# Mutating a helical minibinder against a Chloroflexota phosphatase domain protein

Target sequence: MTVKQNKLDKERLFLTPFSYWVEDNMLAAGEYPGNQYSFNPATTLATLAHQFVAMKRYGLGVNNFASWKISKLLDAGITTFIDLTMDRERPRYEPMLHRERRRRGKRTEYYRFPIIDRNIPETHVMNNILDLIDQKISDGESVYVHCFRGLGRTGIVVACYLIRKGMPNEEALKYIPNLRKGVAGDFRASPETDIQRQFVLNWNDKD

Starting binder sequence: MSSDKPIILNPKPGESPAEYLARAIELRIDTGREVQPLIDEGLITEDIFEEITDQLAAFDRWLKRN

Computed backbone of the complex, before any changes:
Amino acid sequence: MTVKQNKLDKERLFLTPFSYWVEDNMLAAGEYPGNQYSFNPATTLATLAHQFVAMKRYGLGVNNFASWKISKLLDAGITTFIDLTMDRERPRYEPMLHRERRRRGKRTEYYRFPIIDRNIPETHVMNNILDLIDQKISDGESVYVHCFRGLGRTGIVVACYLIRKGMPNEEALKYIPNLRKGVAGDFRASPETDIQRQFVLNWNDKD
Amino acid sequence: MSSDKPIILNPKPGESPAEYLARAIELRIDTGREVQPLIDEGLITEDIFEEITDQLAAFDRWLKRN
């Protein structure tokens, strides 16, 4: 196996099974890196069953799975985390992120741009997100953008990023399944909702 | 999709609903076969069960590659 083939194999490896490179070593996207399976009335039984399997099969307790995800993202070179979830939507992962980054002697940055689940941001909010991504990439950093599942809200940002880079709007939407091939839940739509897809189709990155 | 294809998994005496679902998830991961969860008993929706099993199965496949 050649050095070039080994590099391509690494570039096709997922950061975690729940994340993907939008642009290799620059922008990654995926699911919430913290405790995704917090207790709530709608999912309590499923959450407990997931935790039983994770603990029994992999030795991963409540926080170990999230710590593992964060560790893999840091090891892949992610230094900026963009959280699209609403405040209190999920348990905060920033303390865990700060612990893991200190262990690696790295600085990381965390930004929250809350978008209501299954909904769209204001135009200026999307521009601010994309401008931040562009700034960090131009500084030589790697960015991870996420919501809860990495589908809806994250899908809008990924599509609008591709449009800013010159991809036609309809092509950007059709390209996301290629980026997500092999990621957990890759059969699910990203973006998730019709209003989200229309936001992308109507997105005008000209100012 | 025919229900005669999925594996039928019965609860054990004294098994909690969470323990039962955990066995169903593991069976799905281990065999790759559809497991008929007891949706009619109100334990879980098919969509939520599929999401959880796919996420754990993807994690399992990732660990085996690394």

The target is a tyrosine specific protein phosphatases domain-containing protein from Chloroflexota. The site centres on a largely helical stretch that runs from nonpolar Leu45, Ala49, Phe52 and Val53 to basic Lys56 and Arg57. It also takes in the target's aromatic Phe18, Tyr58, Phe65 and Trp68, and loops bearing Glu31, Arg149 and Ala184. The 66-residue binder meets this surface with two helices.

All structures and binding outcomes here are computed, and none comes from a measurement. Each mutant is compared with the parent sequence, meaning the best design so far.

## A58I

Binder Ala58, on helix 2, rests against target Ala184. With A58I, predicted affinity is lost. The mutant has no reliably placed complex, which may mean that a branched side chain is too bulky beside this target loop.

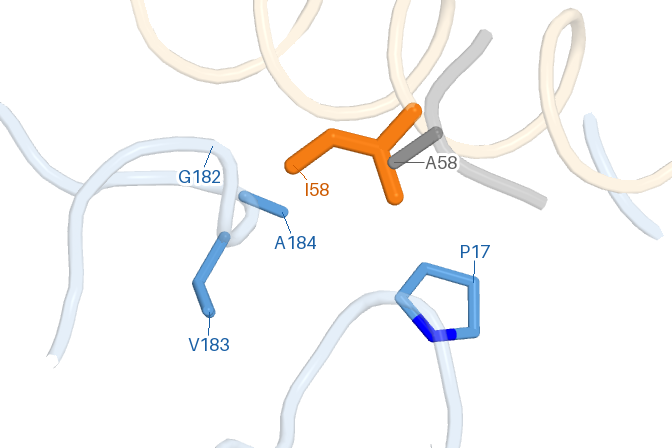
A58I near target Pro17 and Ala184, with the old side chain gray, the new one orange and target residues blue. These views use one predicted model apiece and draw its polar contacts as dashes; the discussion ignores those that don't recur across predictions.

## E26M

On helix 1, binder Glu26 touches target Val53 and forms salt bridges with Lys56 and Arg57. The complex bearing E26M is predicted to be looser than with the parent sequence. No dependable binding mode emerges, plausibly because neutral methionine cannot pair with the two positive charges.

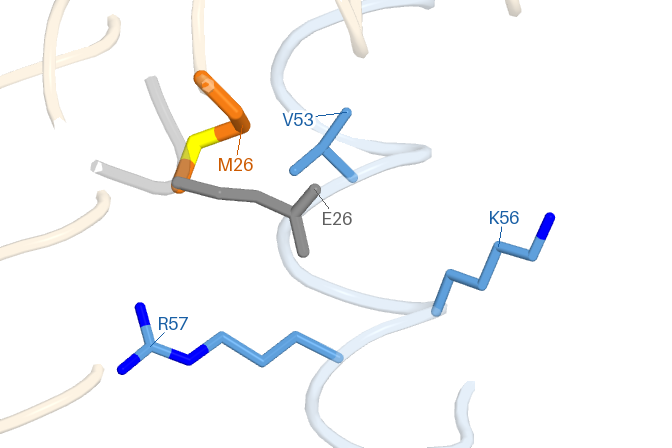
E26M beside target Val53, Lys56 and Arg57.

## A58E

A58E places a carboxylate where the binder's alanine meets target Ala184. This variant is expected to engage the target less strongly than the parent sequence. Its position on the target is uncertain, and either the added length or the charge could be responsible.

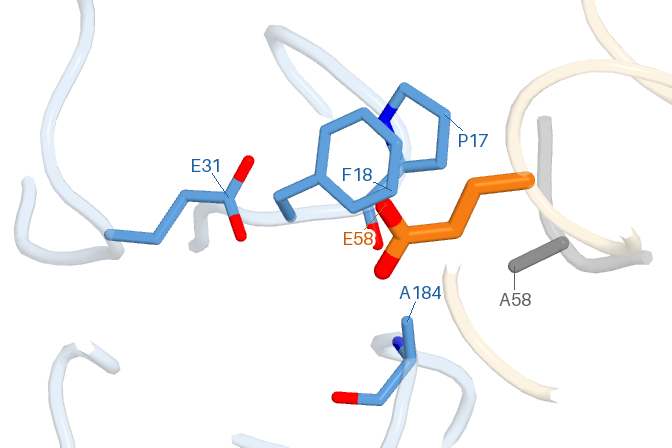
A58E overlaid on the parent's pose, near target Phe18, Glu31 and Ala184.

## A58F

A58F sets an aromatic ring at the same binder position, opposite target Ala184. The prediction suggests poorer binding, without a well-defined complex. Since branched, acidic and aromatic replacements all fare worse, size is the likeliest common cause.

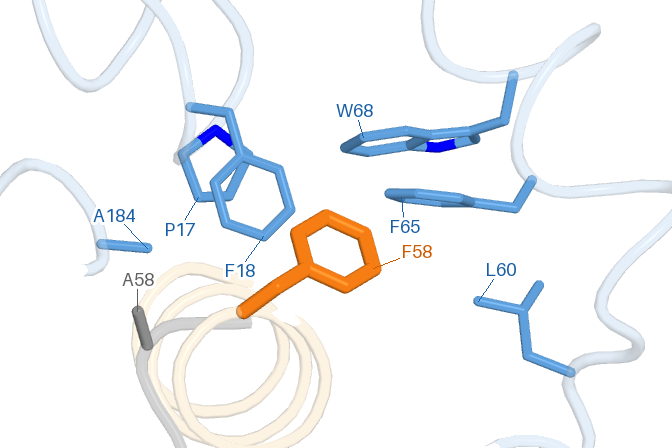
A58F among target Phe18, Phe65, Trp68 and Ala184.

## I48E

Binder Ile48, on helix 2, only grazes target Ala42 and Ala46. As a result of I48E, predicted affinity is gained, and this mutant becomes the parent sequence. Glu48 makes no consistent target contact here, so the contacts do not explain the gain. A charged side chain may simply suit a mostly exposed position.

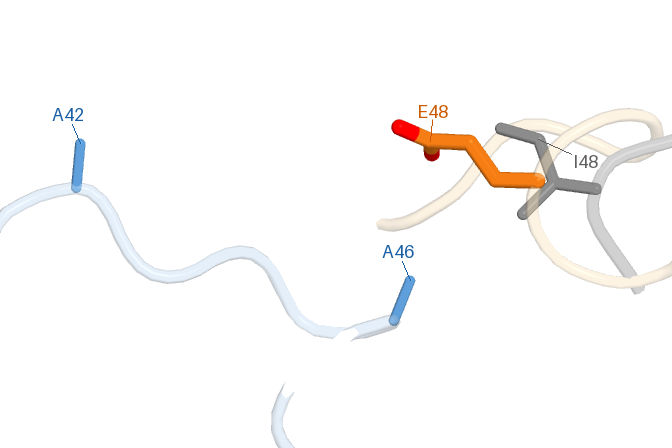
I48E near target Ala42 and Ala46.

## E51K

Binder Glu51, on helix 2, forms a hydrogen bond with target Tyr37 and a salt bridge with Arg149. The modelled complex bearing E51K is likely looser than with the parent sequence. Lys51 pairs with target Glu31 and lies against Phe148 and Arg149. Binder Asp54 gains contact with target Gly185, while binder Ile52 loses target Tyr37. The new salt bridge apparently fails to repay the lost interactions.

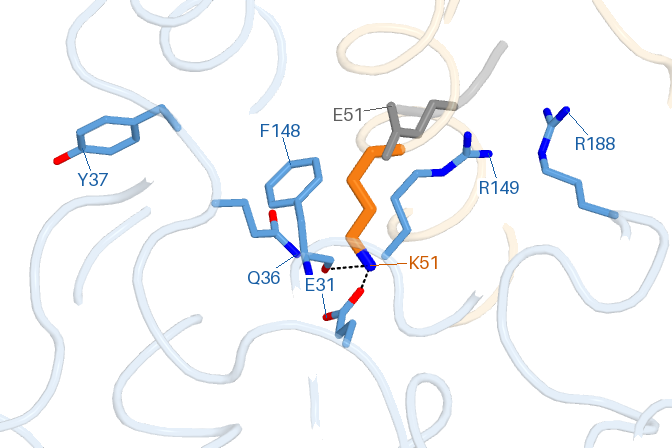
E51K among target Glu31, Tyr37, Phe148 and Arg149.

## E51R

E51R exchanges the same binder glutamate, the partner of target Tyr37 and Arg149, for arginine. The variant is predicted to engage the target about as strongly as the parent sequence, which is kept. Arg51 lies against target Arg149, and binder Asp47 takes up a salt bridge to that residue. This compensation may be why arginine is tolerated where lysine is not.

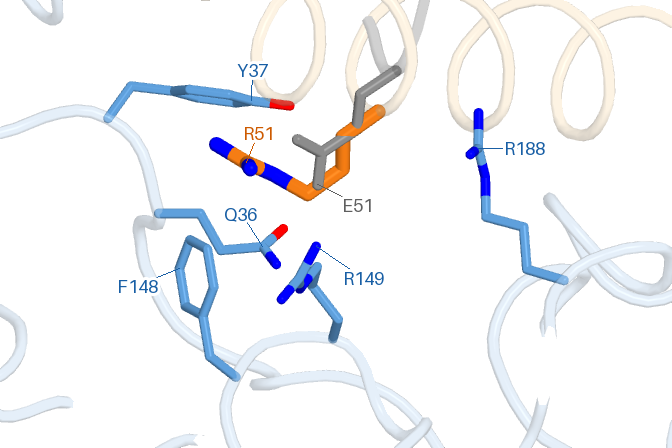
E51R beside target Tyr37, Arg149 and Arg188.

## L21W, E26Y, I52A and A58L

In the parent sequence, binder Leu21 touches target Leu45, and Glu26 meets target Val53, Lys56 and Arg57. Binder Ile52 contacts target Tyr37 and Ala46, and Ala58 faces target Ala184. Modelling L21W, E26Y, I52A and A58L together suggests far poorer binding. No trustworthy arrangement is found. The blame cannot be divided, although removing the charge at 26 and enlarging 58 both echo earlier losses.

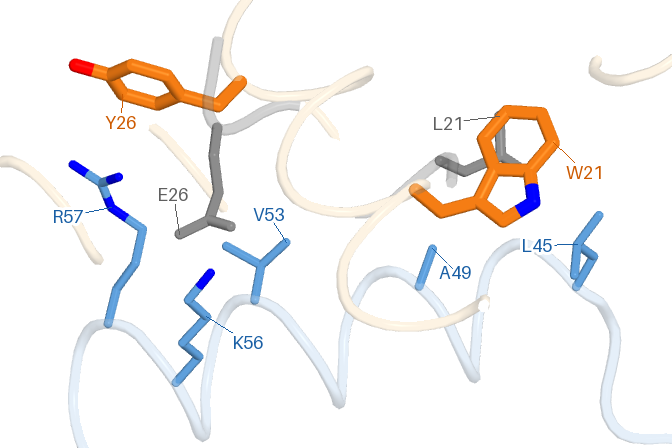
E26Y and L21W overlaid on the parent's pose, near target Leu45, Val53, Lys56 and Arg57.

## E26Y

E26Y alone puts tyrosine in place of the binder glutamate that bridges target Lys56 and Arg57. Predicted affinity falls sharply, and the binder has no clear placement. This mutation is therefore enough for a large loss, whether through the ring's bulk or the missing charge.

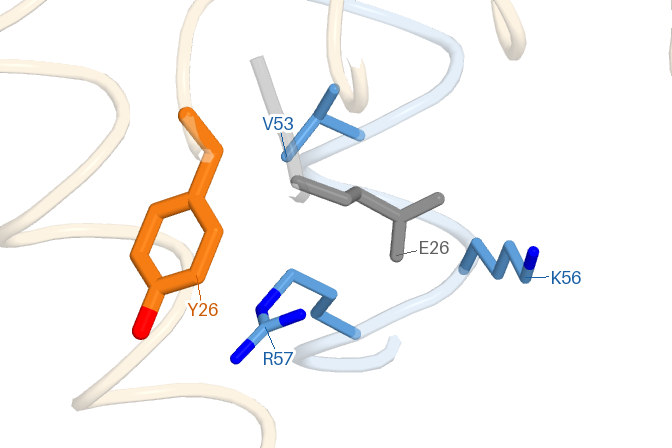
E26Y overlaid on the parent's pose, beside target Val53, Lys56 and Arg57.

## E26A

E26A trims the binder side chain that reaches target Val53, Lys56 and Arg57 to a methyl group. The complex is predicted to be much looser than with the parent sequence, and its geometry is unresolved. Small, flexible and aromatic neutral residues all lose here, which points to the missing carboxylate more than to crowding.

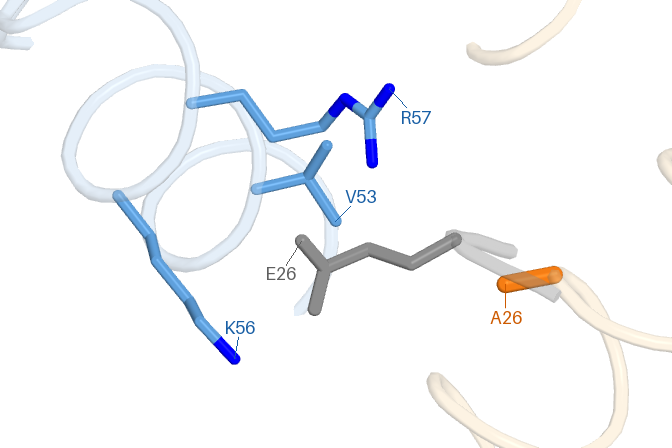
E26A overlaid on the parent's pose, facing target Val53, Lys56 and Arg57.

## Q55H

Binder Gln55, on helix 2, touches target Phe18 and forms hydrogen bonds with Glu31, Gln36 and His50. The Q55H variant is expected to engage the target more strongly than the parent sequence, and it is carried forward. His55 keeps the bonds to target Glu31 and His50, gives up Gln36, and nestles against Phe18, Tyr37 and Phe65. Imidazole probably suits this mixed pocket because it combines hydrogen bonding with a flat aromatic face.

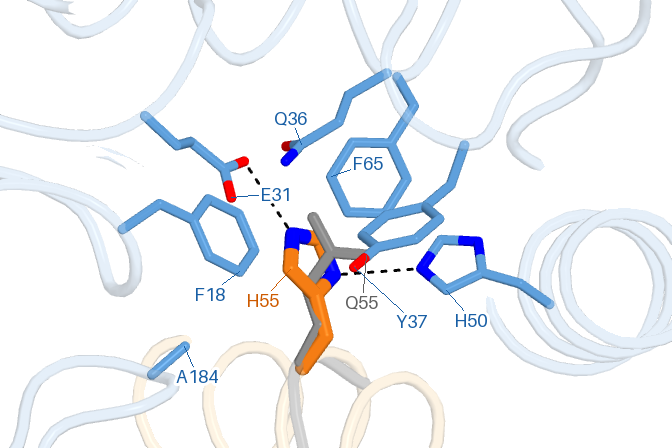
Q55H among target Phe18, Glu31, Tyr37, His50 and Phe65.

## A18L, I25V, E41L and E46R

On helix 1, binder Ala18 touches target Phe52, and Ile25 touches target Val53. Binder Glu41, in a loop, and Glu46, on helix 2, have no lasting target contact. The prediction for A18L, I25V, E41L and E46R together suggests better binding, and all four enter the parent sequence.

Leu18 reaches target Leu45, Leu48, Ala49 and Phe52. Val25 keeps target Val53, while Leu41 and Arg46 still have no regular partner on the target. Elsewhere, binder Glu48 and Leu56 gain target Ala46 and Ala54, respectively, while binder Pro17, Glu19 and Ile52 lose target Leu45, Phe52 and Tyr37. Leucine's fuller coverage of the nonpolar patch is a plausible contributor, but no mutant isolates it.

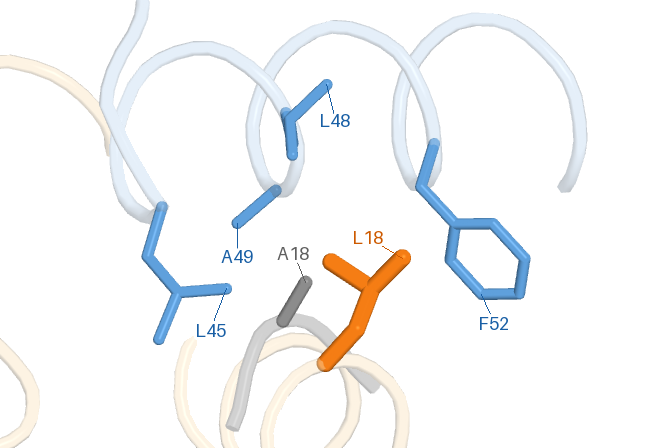
A18L against target Leu45, Leu48, Ala49 and Phe52.

## R65V

Binder Arg65, near the end of helix 2, makes no persistent contact with the target. With R65V, predicted affinity is essentially neither gained nor lost, and the parent sequence keeps arginine. Val65 only brushes target Leu13, probably too lightly to matter.

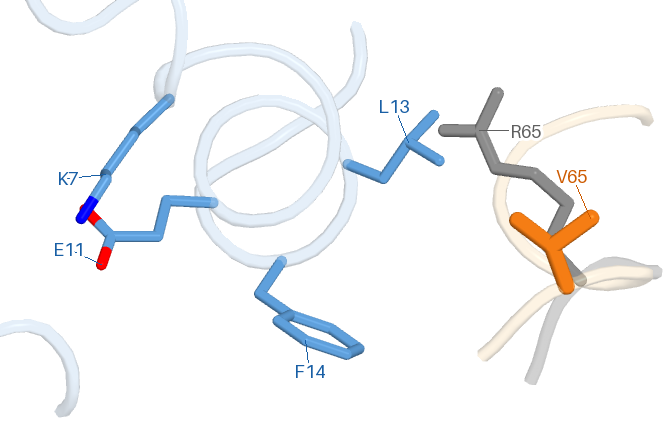
R65V near target Glu11, Leu13 and Phe14.

## D30E, L43E, H55A and A58K

Binder Asp30, on helix 1, pairs with target Arg57, and the binder's loop residue Leu43 touches target Leu45. Binder His55 occupies the pocket around target Phe18 and His50, and Ala58 meets target Ala184. The complex bearing D30E, L43E, H55A and A58K is computed to be far looser than with the parent sequence. It has no convincing binding mode. Emptying the pocket, placing charge against leucine and crowding the loop could all contribute, but their effects are not separated.

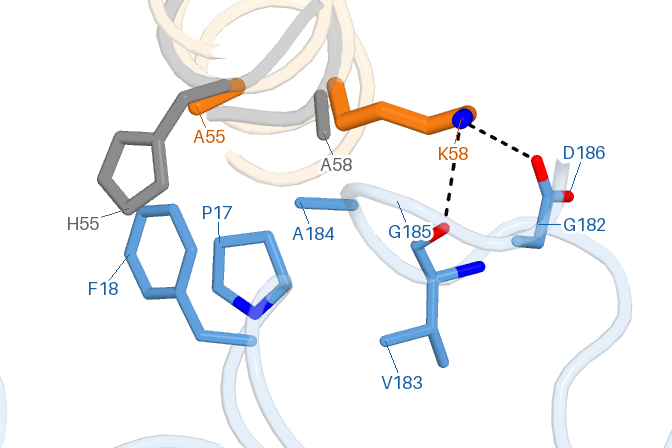
H55A and A58K near target Pro17, Phe18 and Ala184.

## E26D, L56W, A58W and R61L

Binder Glu26 bridges target Lys56 and Arg57. On helix 2, Leu56 contacts target His50, Val53 and Ala54, Ala58 meets target Ala184, and Arg61 skims target Gly182. The variant with E26D, L56W, A58W and R61L is predicted to engage the target far less strongly than the parent sequence.

The binder shifts on the target. Asp26 keeps only the bridge to target Arg57, and Leu61 has no stable contact. Trp56 adds target Tyr58 and Phe65, while Trp58 spreads across target Arg149, Ala184, Gly185, Phe187 and Arg188. Binder Glu48 and Trp62 also gain contacts, but Leu18 loses target Leu45, and Asp54 loses target Phe187 and its hydrogen bond to the Gly185 backbone. The tryptophans may win their contacts by displacing the binder, though the shorter acid could matter too.

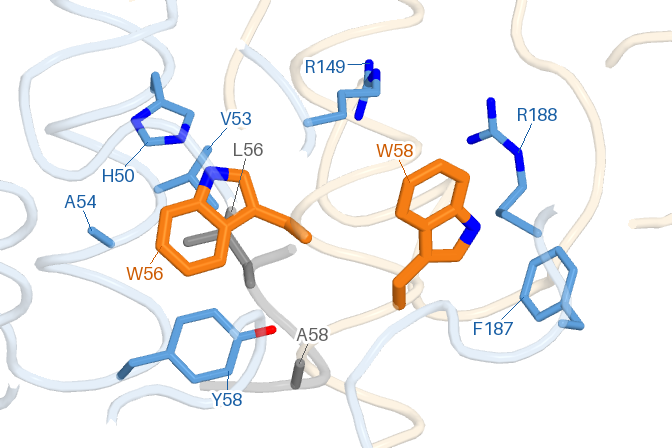
L56W and A58W among target His50, Tyr58, Arg149 and Phe187.

## The resulting design

The best design carries A18L, I25V, E41L, E46R, I48E and Q55H. It is predicted to bind far better than the starting binder, with a confidently modelled interface.

Final binder sequence: MSSDKPIILNPKPGESPLEYLARAVELRIDTGREVQPLIDLGLITRDEFEEITDHLAAFDRWLKRN

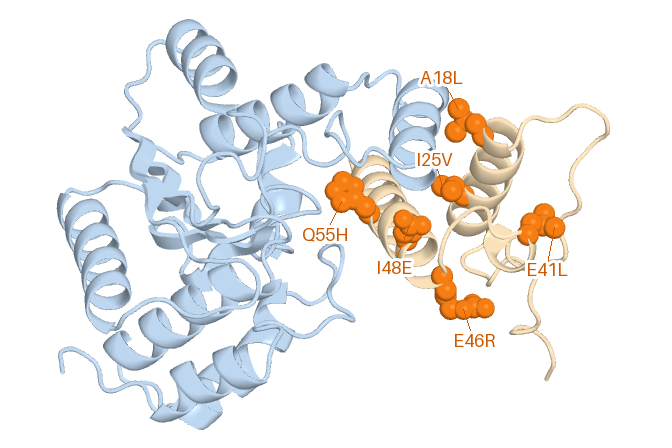
The final complex, with the target pale blue, the binder pale orange and side chains that differ from the start as orange spheres.

## What this target wants

On binder helix 1, the predictions favor glutamate at 26, reaching both target Lys56 and Arg57, with binder Asp30 also pairing with Arg57. Nonpolar binder residues at 18, 21, 22, 25 and loop position 43 cover the target from Leu45 to Val53, although Leu18 and Val25 are supported only as part of a group.

On helix 2, they favor histidine at 55 for the polar and aromatic pocket, alanine at 58 against target Ala184, and glutamate over isoleucine at 48. Position 51 accepts glutamate or arginine beside target Arg149. Binder Phe59, Trp62 and Leu63 contact the target's aromatic residues and Asp60 pairs with target Arg57, but these positions are untested.

The predictions argue against neutral residues at binder position 26, lysine at 51 and larger side chains at 58, and they do not reward extra contacts in a mutant that shifts the binder on its site.